The target is the ascorbate-specific PTS system EIIA component from Clostridia: MDKILNESHIRIKEKAADWEEAVRKAGAVLVEEGSIRPAYVEKMIQSVKELGPYIVIMPGFALAHAAPCEDVVKSDMALITLDTPVEFGSPNDPVSVLLCLGCTDSTSHLDTLSRVAETLLVEERIDMIAKADSVEEVVRIMAGKEMPA

The starting binder is a 125-residue nanobody (VHH): EVQLLESGGGLVQPGGSLRLSCAASGRISFAGGMGWFRQAPGKGREFVATIALSNDLTYYGDSVKGRFTISRDNSKNTAYLQMNSLRAEDTAVYYCAAQDFFSPGFRRPEEYDYWGQGTQVTVSS

The predicted pose of the binder on its target:
Amino acid sequence: MDKILNESHIRIKEKAADWEEAVRKAGAVLVEEGSIRPAYVEKMIQSVKELGPYIVIMPGFALAHAAPCEDVVKSDMALITLDTPVEFGSPNDPVSVLLCLGCTDSTSHLDTLSRVAETLLVEERIDMIAKADSVEEVVRIMAGKEMPA
Amino acid sequence: EVQLLESGGGLVQPGGSLRLSCAASGRISFAGGMGWFRQAPGKGREFVATIALSNDLTYYGDSVKGRFTISRDNSKNTAYLQMNSLRAEDTAVYYCAAQDFFSPGFRRPEEYDYWGQGTQVTVSS
């Protein structure tokens, strides 16, 4: 599958004391890129506080996102791994891998979420990403079928 | 392709109970959701309840909180809506709906990818 995740949008072995800090760190990558405003990060956190940990969609993996809004400047995504997992209060806890997603509209939002889910449906791939020692390794794992060995 | 088949609708007295079922034929993503909307004559589709399939989190419309319970049986690929303390204003066609990916916009009908044909619930003396 074509790569939609830039090496510059990947940070590995990040440190976070709790899930809120983890989400902030994932969102900071996109804020630094100019793709989302800081207010969008606050919306992601508020959404989890209001609705519970719906973003933890596989063992070890959270897809940090909120509804599309004006605080998303351009559609983009970032990935971080954590050196110490965090707990969201989900049956899929603890979480070691977070993907932060910003989308500019609802149609694009649903399509993108579906594609991300299909790419990361395999628990084995999430575990490999969590253990990766380099950004290049993460990119290879995300590309999967192009580099089988 | 997913097809949704509702059952369990019917006529019931005020204060009574009904249980709706929605069987999915085909695969809904483990990251998806299943839920219920209802439509009374002359009104738009109103959100009733939804369940996120990856973690079983449940959400309800304000008008049904405390009276309705959504659940599912993963082995049967089926969602259920237990409706208690029914009132005349609950009279509507109830639609099962599903998402390939669960969304915080789950109260909006346009966030759902698949729809059933609907089952009539009538609450009348």

Residues are numbered sequentially along each chain, without an antibody scheme. The site is largely hydrophobic and centres on the target stretch from Leu51 to Met58. The binder's CDR2 lies along it, forming hydrogen bonds to the backbone, while CDR1 meets target Met58 and Leu121. CDR3 covers target Leu51, Tyr54 and Ile57 and extends to Leu63, Leu113 and Ala117. All structures and effects on binding described here are computed predictions, not measurements. Each design mutates the best so far, the incumbent, and is compared with it.

The first design, L57I, alters a CDR2 leucine that rests on target Pro53 and Tyr54. Taken on its own, the mutation is predicted to disfavor binding. Isoleucine keeps Pro53 but loses Tyr54, suggesting that side-chain shape matters here as well as hydrophobicity.

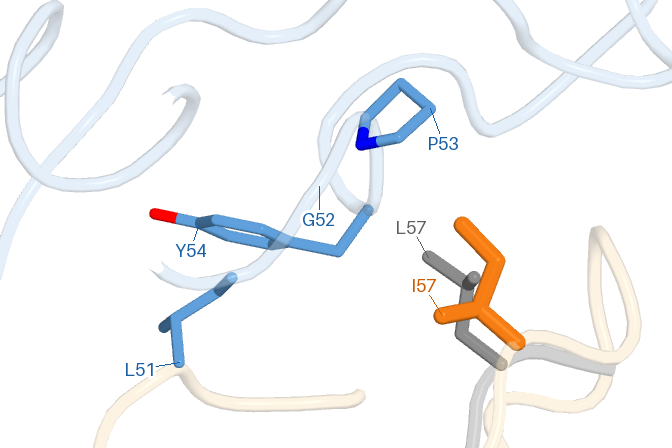
L57I beside target Pro53 and Tyr54, with the old side chain gray, the new one orange and target residues blue. The close-ups each come from a single predicted structure, whose polar contacts are dashed; the discussion ignores those that don't recur across predictions.

P104L replaces a CDR3 proline that lies against target Tyr54. Predicted binding is far looser than the incumbent's. The variant cannot be placed reliably on the target, so contacts offer no explanation, although proline may be needed to hold the loop's shape.

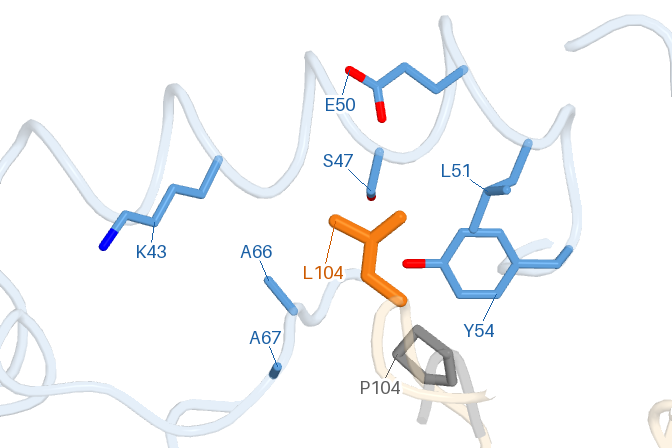
P104L with target Ser47, Leu51, Tyr54 and Ala67.

S54I changes a CDR2 serine that touches target Ile57 and hydrogen-bonds through its backbone to target Asn92. Modelled in complex, the variant is seemingly a much weaker binder. No dependable binding geometry emerges; possibly a bulky, branched residue does not fit where serine does.

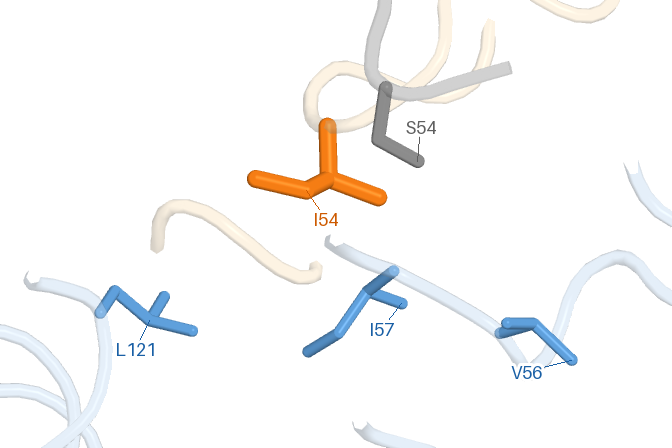
S54I with target Val56, Ile57 and Leu121.

In CDR1, F30R exchanges a phenylalanine that sits on target Met58 and Leu121. The mutation makes for an essentially unchanged binder in the prediction, and is not kept. Arginine only grazes the same residues, which implies that close packing here contributes little.

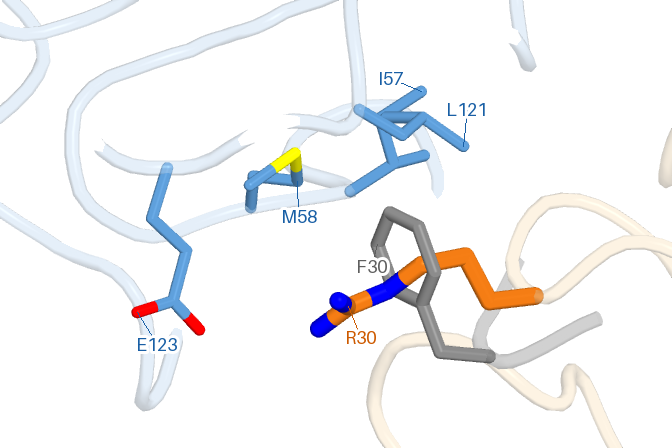
F30R with target Ile57, Met58, Leu121 and Glu123.

S103D puts a charge on a CDR3 position that just brushes target His109. The modelled variant looks neither better nor worse than the incumbent, which remains the starting design. The binder shifts, leaving the aspartate in light contact with target Tyr54 and His65. Binder Asn55 gains a hydrogen bond to the Tyr54 backbone and binder Pro104 meets target Leu51, but binder Phe102 and Phe106 leave Tyr54 and Leu51, respectively. These gains and losses may cancel.

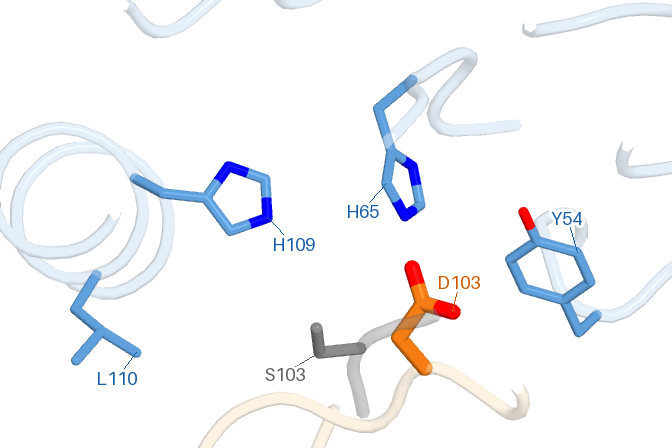
S103D with target Tyr54, His65, His109 and Leu110.

G105D replaces a CDR3 glycine that has no persistent contact with the target. By itself, the mutation is predicted to favor binding, and it is carried forward. The aspartate only skims target Ala67, while binder Asn55 gains a hydrogen bond to the backbone of target Tyr54. The benefit may be indirect, perhaps because the loop is less flexible without glycine.

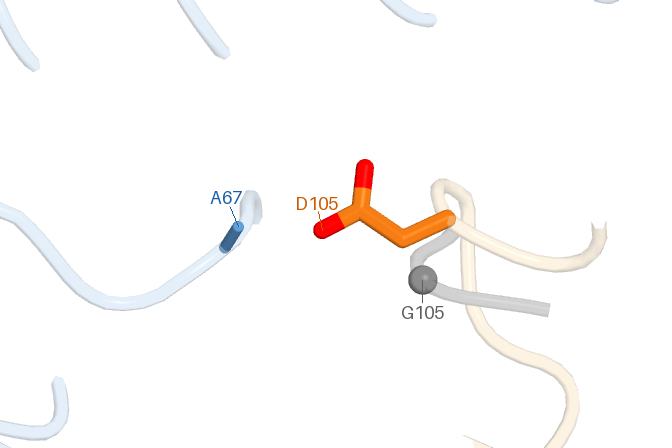
G105D with target Ala67.

P104V returns to the binder proline over target Tyr54. The complex is expected to be looser than that of the new incumbent. Valine reaches target Leu51, Tyr54 and Ala67, so lost packing does not explain the result. As with leucine, the likelier cost is the loss of proline's backbone constraint.

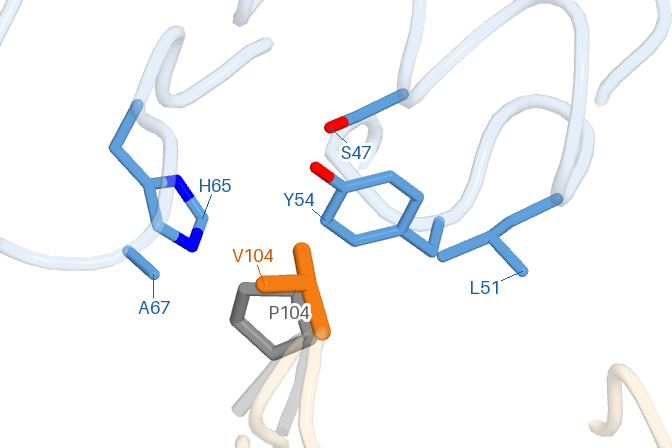
P104V with target Leu51, Tyr54 and Ala67.

L57A shortens the CDR2 leucine that covers target Pro53 and Tyr54. In the modelled complex, this variant is a far weaker binder. Alanine makes no lasting contact, and binder Asn55 loses its hydrogen bonds to the backbone of target Tyr54 and Val56, although the backbone of binder Phe102 gains one to target His65. Leucine probably both supplies packing and steadies the neighbouring part of CDR2.

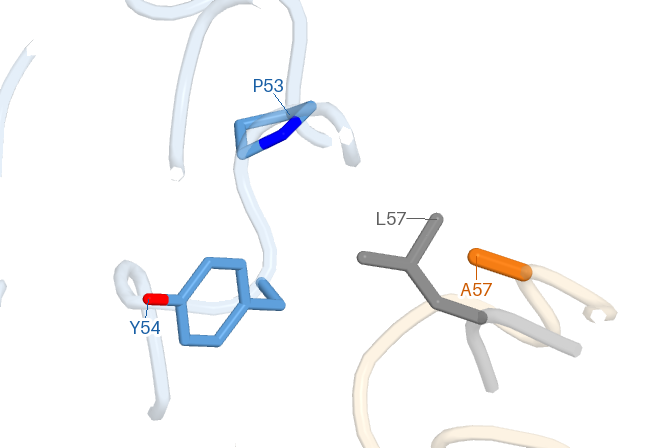
L57A with target Pro53 and Tyr54.

F101K alters a CDR3 phenylalanine that, in the incumbent, leans on target Leu113. Against the target, it makes for a worse predicted binder. Lysine lies along target His65, Leu101 and Leu113, the backbone of binder Phe102 bonds to His65, and binder Asp105 settles on target Ala67. The added contacts presumably cannot repay the cost of placing a charge among leucines.

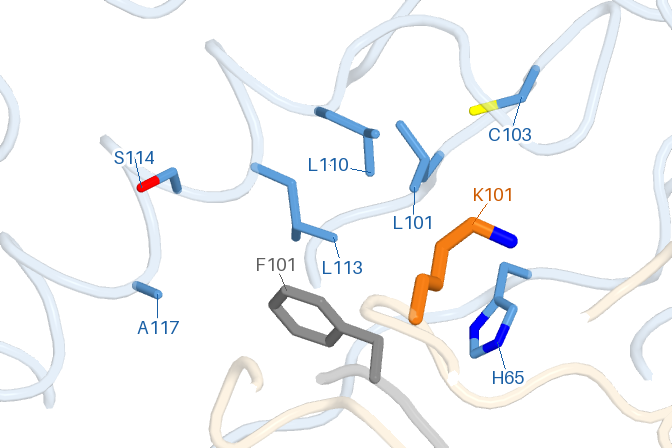
F101K with target His65, Leu101 and Leu113.

D100Q neutralizes a CDR3 aspartate in marginal contact with target Ser114. The variant's computed binding looks about equal to the incumbent's, and the aspartate stays. Glutamine finds no regular partner, consistent with a peripheral position.

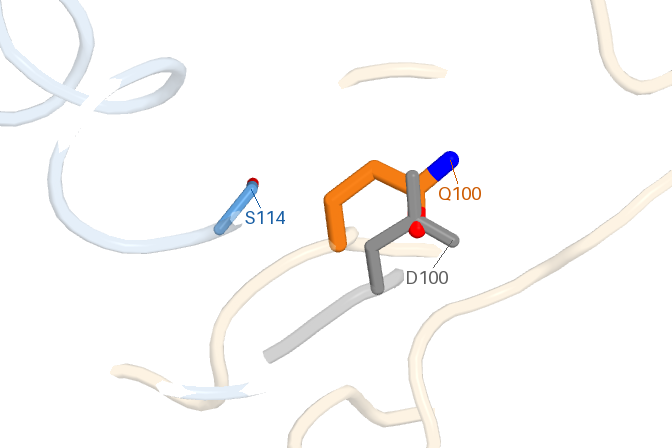
D100Q with target Ser114.

F101H substitutes a smaller, more polar ring for the binder phenylalanine on target Leu113. Considered alone, it appears in the prediction to disfavor binding. Histidine contacts and hydrogen-bonds to target Ser114 instead of resting on Leu113. Together with the lysine result, this suggests that the position needs a nonpolar side chain.

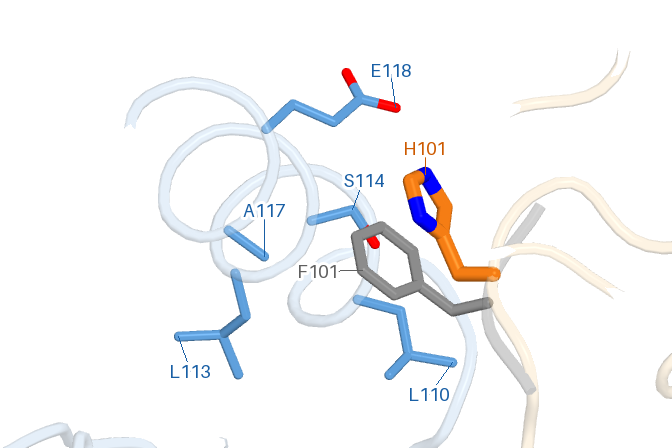
F101H with target Leu113, Ser114 and Ala117.

S103F enlarges the CDR3 serine, which in this incumbent has no stable target contact. Predicted binding is tighter, and S103F/G105D becomes the incumbent. The ring nestles against target His65, Pro68, Cys103 and Ser106. The backbone of binder Phe102 also bonds to His65, and binder Asp105 meets target Ala67. Since those secondary contacts also arise with F101K, the gain more plausibly comes from the ring covering a surface that neither serine nor aspartate fills.

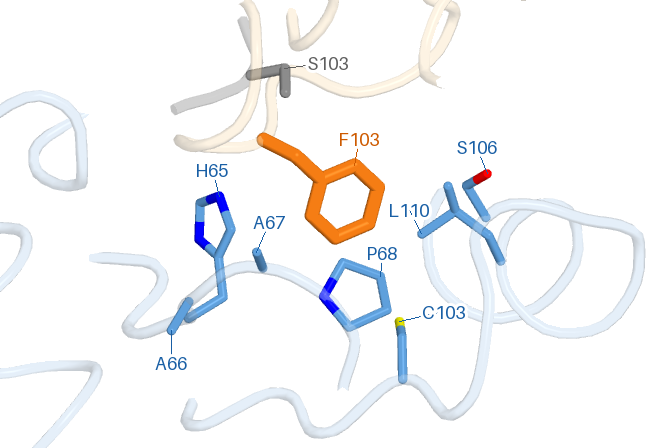
S103F with target His65, Pro68, Cys103 and Ser106.

A52L extends a CDR2 alanine that does not consistently reach the target. The mutation makes for a better predicted binder and joins the incumbent. Leucine packs against target Tyr54, and binder Pro104 gains target Leu51. Binder Asn55 gives up its bond to the Tyr54 backbone, and binder Asp105 its packing on target Ala67, but fuller burial of the tyrosine probably outweighs both losses.

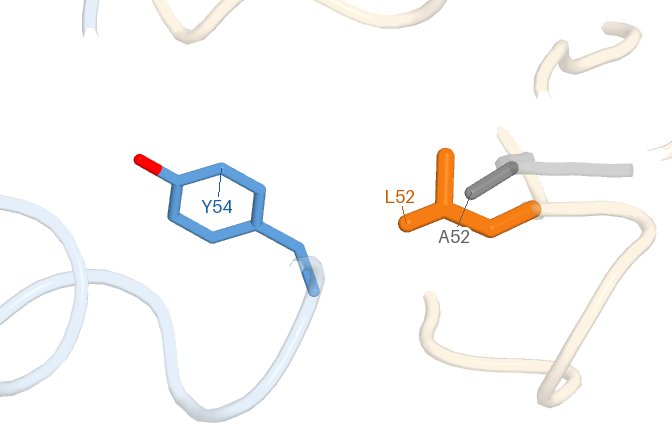
A52L with target Tyr54.

F103R replaces the binder ring that lies on target His65, Pro68, Cys103 and Ser106. The modelled variant looks like a worse binder than the incumbent. Arginine makes only glancing contact with target Ser106 and Leu110. Binder Phe30 loses target Ile57 and binder Pro104 loses target Leu51, though binder Leu57 picks up target Gly52. A flexible, charged side chain seems a poor substitute for the flat aromatic surface.

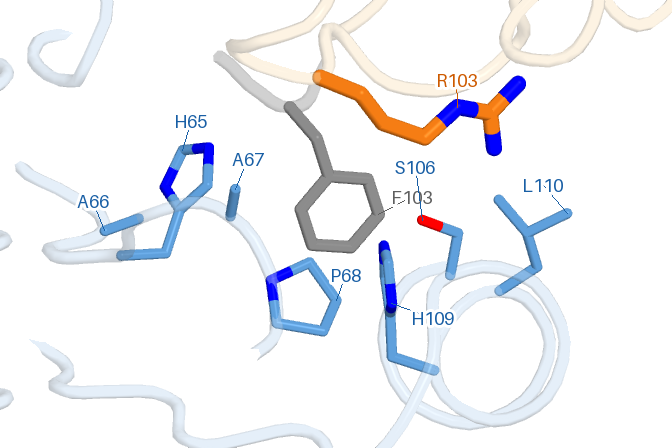
F103R with target His65, Pro68, Ser106 and Leu110.

Y59M changes a CDR2 tyrosine that rests on target Leu51 and hydrogen-bonds to its backbone. On its own, the mutation is predicted to be binding-neutral, and it is not adopted. Methionine preserves the packing without the hydrogen bond, and binder Leu57 gains target Gly52. The bond may therefore be dispensable while Leu51 stays covered.

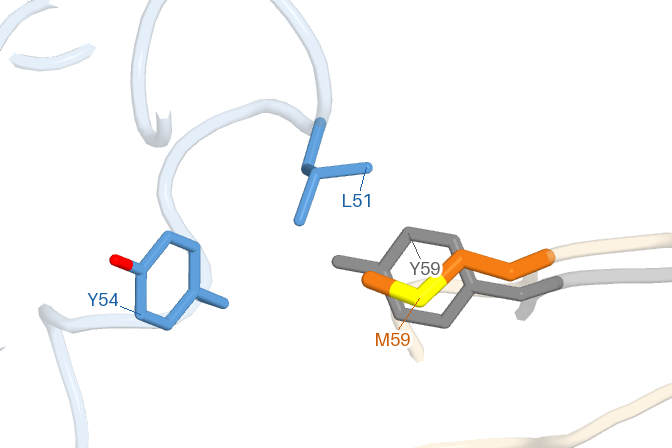
Y59M with target Leu51 and Tyr54.

The best design overall is A52L/S103F/G105D, which has a confidently modelled interface and is predicted to bind far better than the start: EVQLLESGGGLVQPGGSLRLSCAASGRISFAGGMGWFRQAPGKGREFVATILLSNDLTYYGDSVKGRFTISRDNSKNTAYLQMNSLRAEDTAVYYCAAQDFFFPDFRRPEEYDYWGQGTQVTVSS

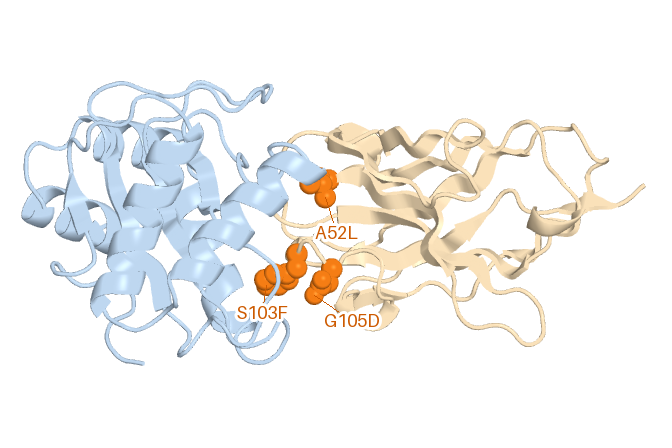
The final complex, with the target pale blue, the binder pale orange and the side chains of A52L/S103F/G105D as orange spheres.

The predictions favor a binder that surrounds target Tyr54 and Leu51 with nonpolar side chains. Binder Leu52, Leu57, Phe102 and Pro104 enclose the tyrosine, while binder Tyr59, Pro104 and Phe106 cover the leucine. The adjoining surface around target His65 favors phenylalanine at binder positions 101 and 103. In CDR2, compact Ser54 and Asn55 provide hydrogen bonds, and in CDR3 aspartate is preferred to glycine at 105, for reasons the contacts leave uncertain. Binder positions 30, 59 and 100 tolerate the substitutions tried, without gain. The predictions argue against replacing the binder's Pro104, shortening or rebranching Leu57, placing a bulky residue at 54, or trading the rings at 101 and 103 for polar or charged side chains.